Substitutions in a nanobody designed against the UPF0102 protein IMX26_04415

The target was the bacterial UPF0102 protein IMX26_04415: MSYNIVLGARGEKLACKYLKHKGYKIIETNFRCKLGEIDIIAEHRDTLVFVEVKTRTGDKYGLPQEAITNHKKLKIKRTAQFYMASKHIDMQLFLFRFDCIALVLKKGSNRPEYFRHIKNIYL

The starting nanobody, numbered sequentially along its chain, was: QVQLQESGGGLVQPGGSLRLSCAASGDTFSDYIMGWYRQAPGHQRELVAVKYLGGGTRYTESVKGRFTISRDNARKMVYLQMNSLKPEDTAVYYCNAVLSLRIIVRAGGGNYWGQGTQVTVSS

In silico complex, binder last:
Amino acid sequence: MSYNIVLGARGEKLACKYLKHKGYKIIETNFRCKLGEIDIIAEHRDTLVFVEVKTRTGDKYGLPQEAITNHKKLKIKRTAQFYMASKHIDMQLFLFRFDCIALVLKKGSNRPEYFRHIKNIYL
Amino acid sequence: QVQLQESGGGLVQPGGSLRLSCAASGDTFSDYIMGWYRQAPGHQRELVAVKYLGGGTRYTESVKGRFTISRDNARKMVYLQMNSLKPEDTAVYYCNAVLSLRIIVRAGGGNYWGQGTQVTVSS
Repeated sequence: MSYNIVLGARGEKLACKYLKHKGYKIIETNFRCKLGEIDIIAEHRDTLVFVEVKTRTGDKYGLPQEAITNHKKLKIKRTAQFYMASKHIDMQLFLFRFDCIALVLKKGSNRPEYFRHIKNIYL
Repeated sequence: QVQLQESGGGLVQPGGSLRLSCAASGDTFSDYIMGWYRQAPGHQRELVAVKYLGGGTRYTESVKGRFTISRDNARKMVYLQMNSLKPEDTAVYYCNAVLSLRIIVRAGGGNYWGQGTQVTVSS
């Protein structure tokens, strides 16, 4: 298992723990289809929340947050629409949004050096 | 599964009030998002009001300020208080129960409807 896969899995586990602590209900993780991927799918206060988790090592300066291109935004949106259709989720009833969780992990530590939950990354 | 039984419809003059009731039986009532929809002749069924598990509500714009949805989990009841009724509120009103997102994803659909109750507002 490559270092980047292990790092990403640690980041996603911490993000899920944080979201649960904040009252989110985790629906699914690591959804994949031919259109793309979504790291975490959760429900919070009548909203379906699609979360991307960005994780970096503690040996680097700078934030793991990066600008999301219009192309990537469209891809994530299409992937989420496919997910909702495949699960027969009624979009008249449920609201949805896209979030990012950015975090920096230090080797050998259970606590992130940096952690930020950025809501509504498409507006 | 859940069974839904509506009551309280009837004929009313413009400006009048009605209270619709929906009795639920069957599965755990507290797992359902409860709502009211209506269908007028020549129109598609439309959302009127919904009461989410988190306590939030949503109303279609045309009834906002006039209609109030409420629920009584102990009695397994959902209500729609309709005030200041107008001829355009004439429709068949349906009670609706939808399982939470976490259950929909795990077990598939969970969308249940009552038989409907007629509300007629005579001009």

All structures and binding outcomes described here came from computational prediction, not from measurement.

Step 1. Tyr52Thr/Leu101Arg shortened an aromatic residue in CDR2 and placed a charge in CDR3. Neither original residue had assignable contacts, since the starting nanobody could not be placed reliably on the target. The variant came out behind in the prediction and was discarded. Its placement was also uncertain, leaving no structural explanation.

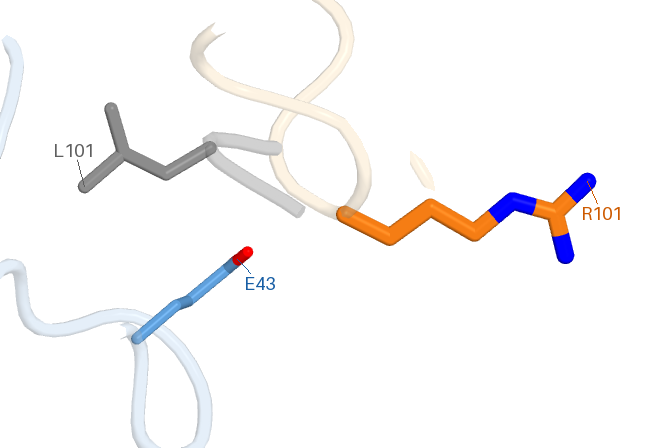
Leu101Arg near target Glu43, with the old binder laid onto the new pose, the old side chain in gray, the new one in orange and the target in blue. The close-ups each come from a single predicted structure, whose polar contacts are dashed; a bond that most other predictions lack is treated as absent in the text.

Step 2. Val50Arg/Leu53Ile in CDR2 was combined with Leu101Ile in CDR3, again on the starting sequence with its undefined contacts. The modelled interaction got weaker, and the starting design remained the current lead. No dependable binding mode emerged, so the loss could not be traced to any one substitution.

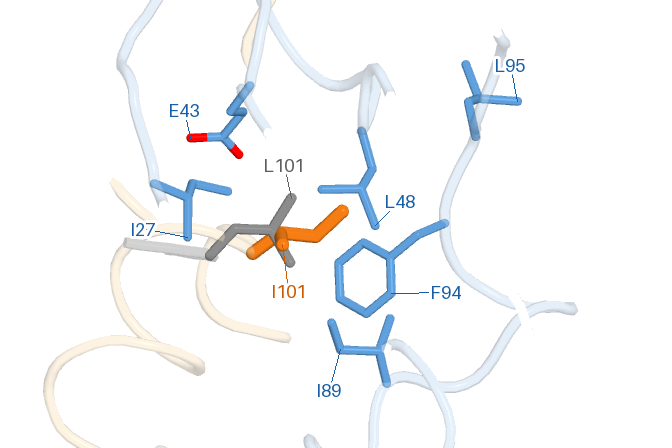
Leu101Ile with target Ile27, Glu43, Leu48, Ile89, Phe94 and Leu95.

Step 3. Ser100Arg/Leu101Val altered adjacent CDR3 residues, neither of which had established partners. The pair was predicted to be strongly advantageous and became the current lead. In a now well-defined complex, Arg100 formed a salt bridge with target Glu43 and a hydrogen bond to the backbone of target Arg45. Val101 rested against target Glu43, Leu48, Ile89 and Phe94. A complementary charge beside a compact hydrophobic group probably anchored the loop, although their contributions were not separated.

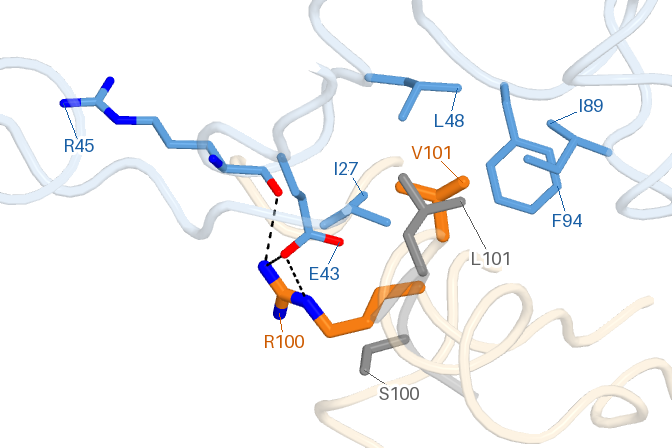
Ser100Arg/Leu101Val with target Ile27, Glu43, Arg45, Leu48, Ile89 and Phe94.

Step 4. Val98Tyr/Arg102Tyr introduced aromatic rings into CDR3. Val98 had touched target Leu93 and Phe94, while Arg102 had lain across the target's strand residues Lys25, Ile27 and Glu43, engaging the last through both a salt bridge and a backbone hydrogen bond. This variant was expected to reduce affinity and was dropped. Tyr98 kept the same partners, whereas Tyr102 retained only the Lys25 contact and the backbone bond. Neighbouring contacts also shifted, but the missing charge pair was the likeliest cause.

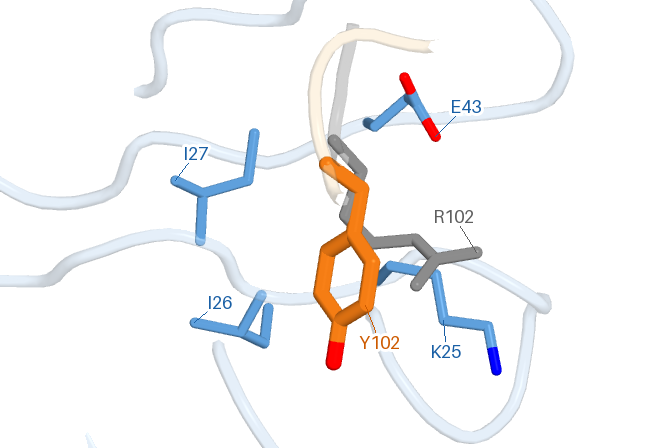
Arg102Tyr with target Lys25, Ile26, Ile27 and Glu43.

Step 5. Val105Ile added a methylene group to a CDR3 residue that had contacted target Ile27, Lys87 and Ile89. It came out ahead in the prediction and was carried forward. Ile105 kept those partners and also reached target Leu48 and the helix residue Tyr83, while binder Ile104 gained contact with target Ile89. The longer side chain apparently filled the largely nonpolar space between strands and helix more completely.

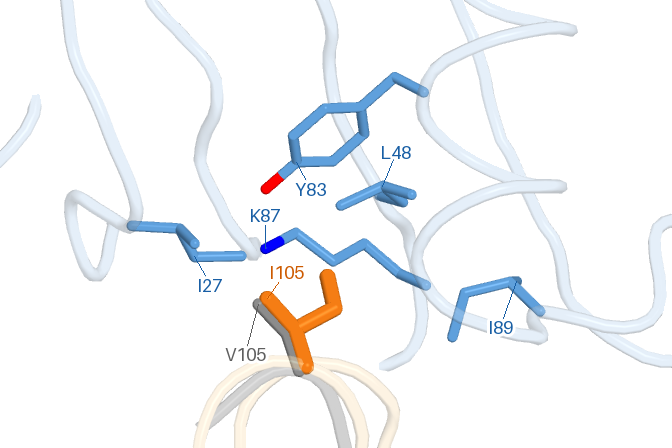
Val105Ile with target Ile27, Leu48, Tyr83, Lys87 and Ile89.

Step 6. Gly54Lys gave a side chain to a CDR2 position whose backbone had been hydrogen-bonded to target Asp46. The substitution was predicted to be tolerated, with essentially no change, and was not adopted. Lys54 preserved the bond and lay against target Arg45. Any benefit from that contact may have been offset by bringing like charges together.

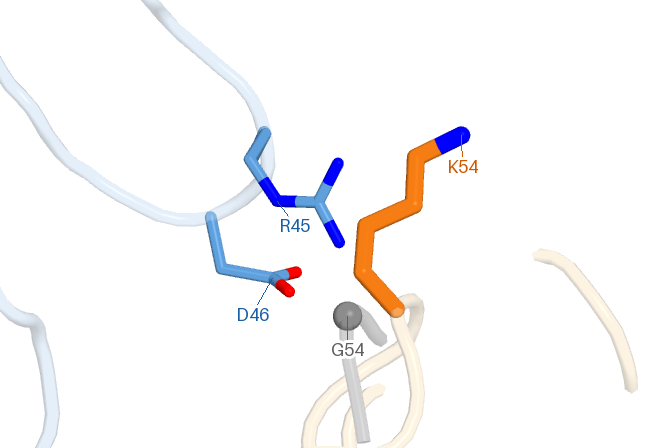
Gly54Lys beside target Arg45 and Asp46.

Step 7. Leu53Ser/Val101Phe changed both loops. Leu53 had contacted target Asp46 and bonded to it through the backbone, and Val101 had sat among target Glu43, Leu48, Ile89 and Phe94. The modelled interaction became much weaker, so the current lead stood. Ser53 still hydrogen-bonded to Asp46, and Phe101 additionally reached target Ile27 and Thr47. However, binder Arg102 lost its backbone bond to Glu43, and binder Ile105 lost contact with Leu48. The ring may have crowded out its neighbours, though a cost from Ser53 could not be excluded.

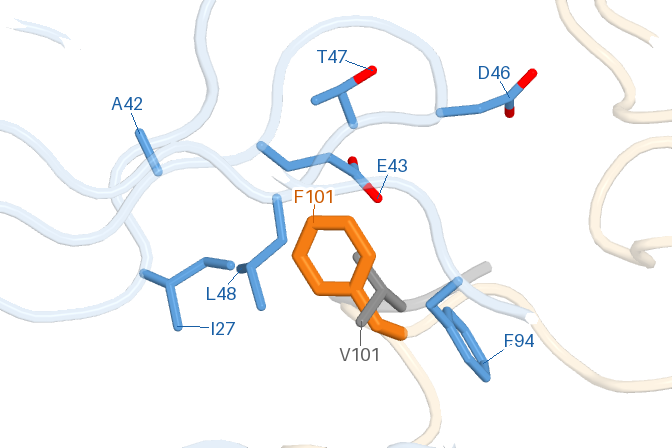
Val101Phe with target Ile27, Ala42, Glu43, Asp46, Thr47, Leu48 and Phe94.

Step 8. Gly54Arg/Arg100Thr added an arginine to CDR2 and removed one from CDR3. Gly54 had made the backbone bond to target Asp46, and Arg100 had engaged target Glu43 and the Arg45 backbone. Predicted to be damaging, the combination was set aside. Arg54 made the same contacts as the lysine of step 6, but Thr100 only grazed target Glu43 and Phe94. Since that lysine had been neutral in effect, the loss of Arg100's polar interactions was the more plausible explanation.

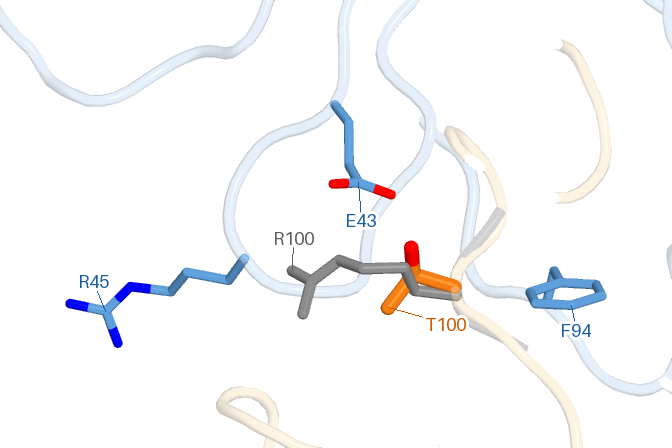
Arg100Thr with target Glu43, Arg45 and Phe94.

Step 9. Tyr52Val replaced a CDR2 ring that had rested against target Asp46 and Leu95 and hydrogen-bonded to the backbone of target Leu93. The variant came out far behind in the prediction and was not kept. Val52 made only marginal contact with Asp46 and Leu93, and binder Ile104 lost contact with target Ile89. Valine was presumably too short to span these target loops, and its side chain could not form a hydrogen bond.

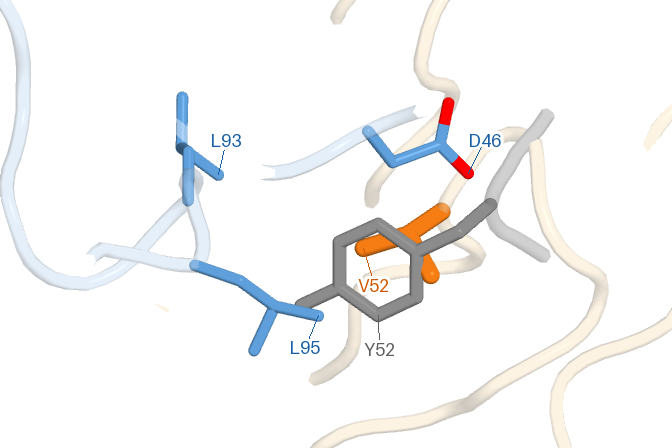
Tyr52Val with target Asp46, Leu93 and Leu95.

Step 10. Tyr52Phe removed only the hydroxyl from the same residue, with its contacts to target Asp46, Leu95 and the Leu93 backbone. Affinity was expected to fall, and tyrosine was retained. Phe52 lay against target Leu93, Phe94 and Leu95, without the hydrogen bond or the Asp46 contact. Binder Val50 and Val98 lost Leu93 and binder Leu53 lost its bond to Asp46, while binder Tyr37 and Arg58 made new contacts. This rearrangement suggested that the hydroxyl helped to position the ring and its neighbours.

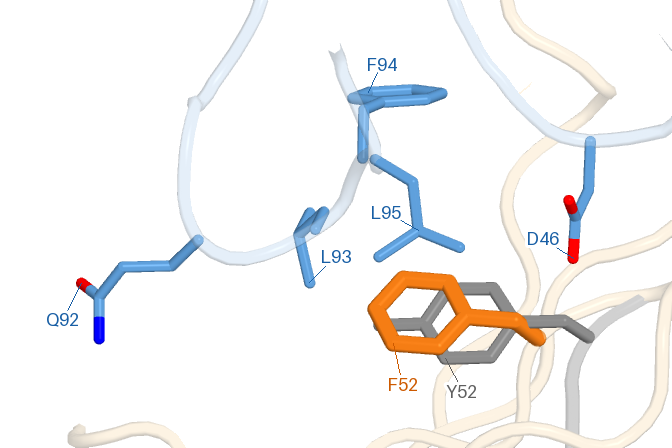
Tyr52Phe with target Asp46, Gln92, Leu93, Phe94 and Leu95.

Step 11. Arg58Lys/Val101Thr/Arg102His altered one CDR2 and two CDR3 residues. Arg58 had bonded to the backbone of target Gln92, Val101 had occupied the patch around target Leu48, and Arg102 had paired with target Glu43. Together they were predicted to be severely damaging and were rejected. The nanobody could no longer be placed reliably. A polar group at 101 and a mostly uncharged histidine at 102 may have undermined the CDR3 anchor, but individual effects were unresolved.

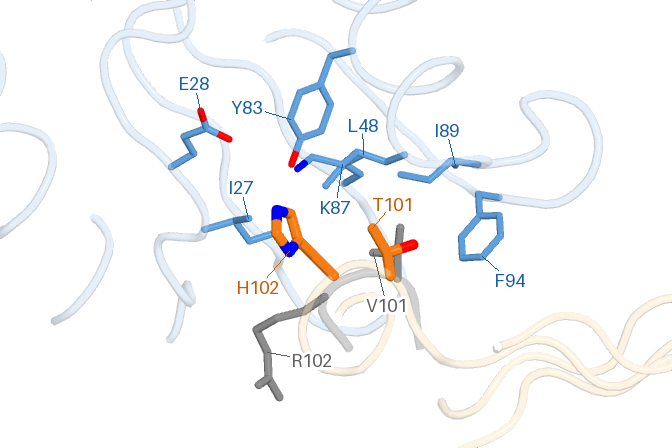
Val101Thr/Arg102His with target Ile27, Glu28, Leu48, Tyr83, Lys87, Ile89 and Phe94.

Step 12. Gly54Lys/Gly55Ala/Ile104Leu replaced two CDR2 glycines and a CDR3 isoleucine. Gly54 had bonded to target Asp46, Gly55 had lacked a persistent partner, and Ile104 had touched target Ile89 and Phe94. The modelled interaction got stronger, making this the current lead. Lys54 contacted target Arg45 and formed backbone bonds with both Arg45 and Asp46. Ala55 touched Asp46 and bonded to it through the backbone. Leu104 kept only Phe94, and binder Ile105 lost target Leu48. A less flexible, better-bonded CDR2 turn could explain the gain, although Lys54 alone had made no difference and the other substitutions were not tested singly.

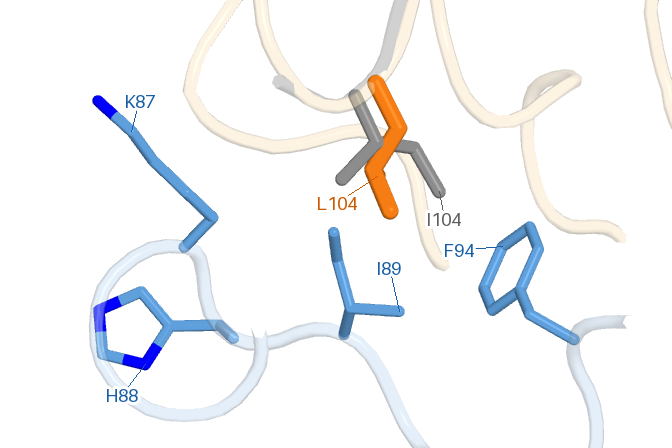
Ile104Leu with target Lys87, His88, Ile89 and Phe94.

Step 13. Tyr52Trp enlarged the CDR2 ring, which in the current lead still touched target Asp46 and Leu95 and bonded to the Leu93 backbone. It came out behind in the prediction and was discarded. Trp52 reproduced all these interactions, so the contacts did not explain the decline. The bulkier indole may simply have fitted less well.

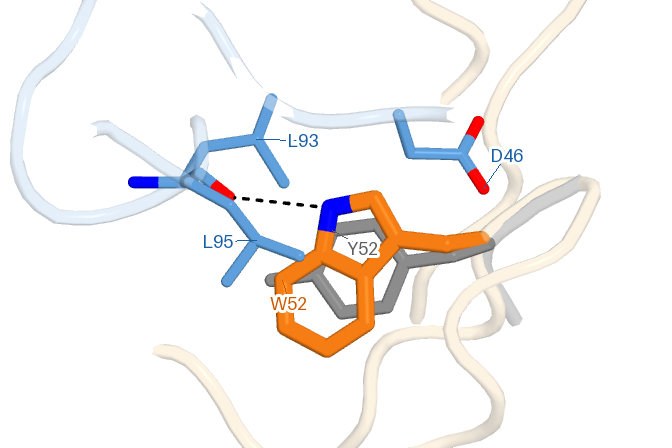
Tyr52Trp with target Asp46, Leu93 and Leu95.

Step 14. Tyr52Val was repeated on the current lead, removing the same ring from between target Asp46, Leu93 and Leu95. A large reduction in affinity was again expected, and the lead was unchanged. Val52 touched only Asp46. Binder Leu53 and Ala55 lost their backbone bonds to that residue, and binder Arg100 lost its salt bridge with target Glu43. The remodelled turn thus appeared to depend on the tyrosine rather than compensate for its absence.

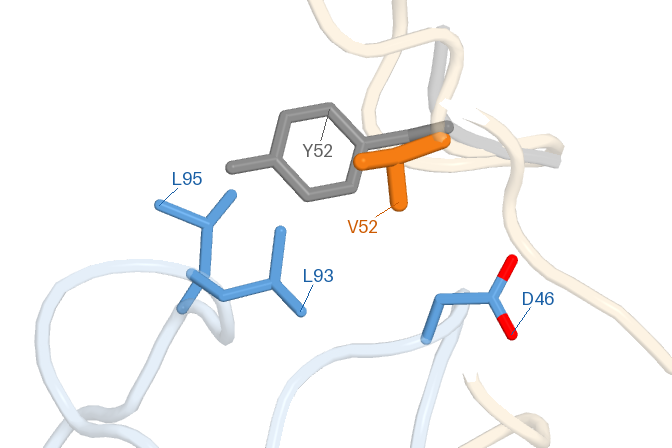
Tyr52Val with target Asp46, Leu93 and Leu95.

Step 15. Tyr52Lys/Arg58Met exchanged the CDR2 residues that had hydrogen-bonded to the backbones of target Leu93 and Gln92, respectively. The modelled interaction weakened sharply, and the pair was not adopted. Lys52 merely brushed target Asp46, Leu93, Phe94 and Leu95, and Met58 had no stable partner. Binder Val50, Ala55 and Arg100 also lost contacts. A flexible, charged chain was probably a poor replacement for the ring, though Met58 may have added to the loss.

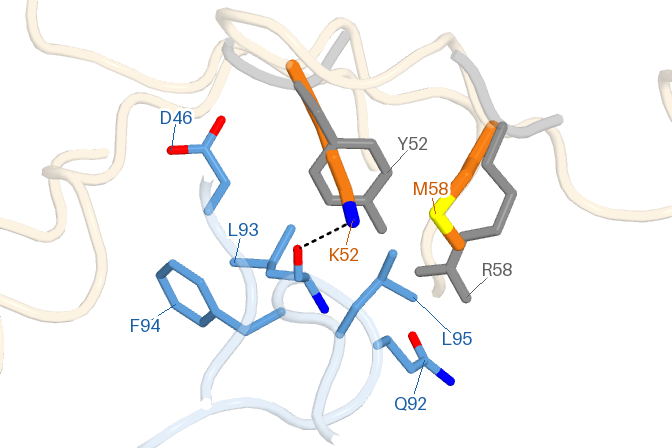
Tyr52Lys/Arg58Met with target Asp46, Gln92, Leu93, Phe94 and Leu95.

The best design was that of step 12, carrying Gly54Lys/Gly55Ala/Ser100Arg/Leu101Val/Ile104Leu/Val105Ile. It had a confidently modelled interface and came out far ahead of the starting nanobody in the prediction.

Its sequence was: QVQLQESGGGLVQPGGSLRLSCAASGDTFSDYIMGWYRQAPGHQRELVAVKYLKAGTRYTESVKGRFTISRDNARKMVYLQMNSLKPEDTAVYYCNAVLRVRILIRAGGGNYWGQGTQVTVSS

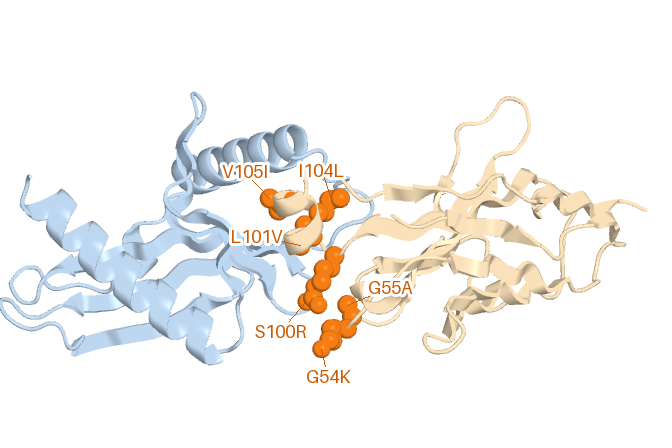
The final complex, with the target in pale blue, the binder in pale orange and side chains differing from the start as orange spheres.

Overall, the predictions favored a binder that combined charge pairing with closely fitted nonpolar contacts. In CDR3, arginines at 100 and 102 paired with target Glu43, a compact valine at 101 met target Leu48, Ile89 and Phe94, and isoleucine at 105 reached target Ile27 and the helix bearing Tyr83. In CDR2, tyrosine at 52 surpassed every alternative tried, apparently by combining a ring of suitable size with a hydrogen bond to the target Leu93 backbone. Binder residues 53 to 55 held target Asp46 through their backbones, Arg58 bonded to target Gln92, and hydrophobic residues at 33, 50, 98 and 104 covered target Leu93 and Phe94. The predictions argued against replacing Tyr52 and, less conclusively because those substitutions came in combinations, against removing either CDR3 arginine at the interface or making position 101 bulky or polar.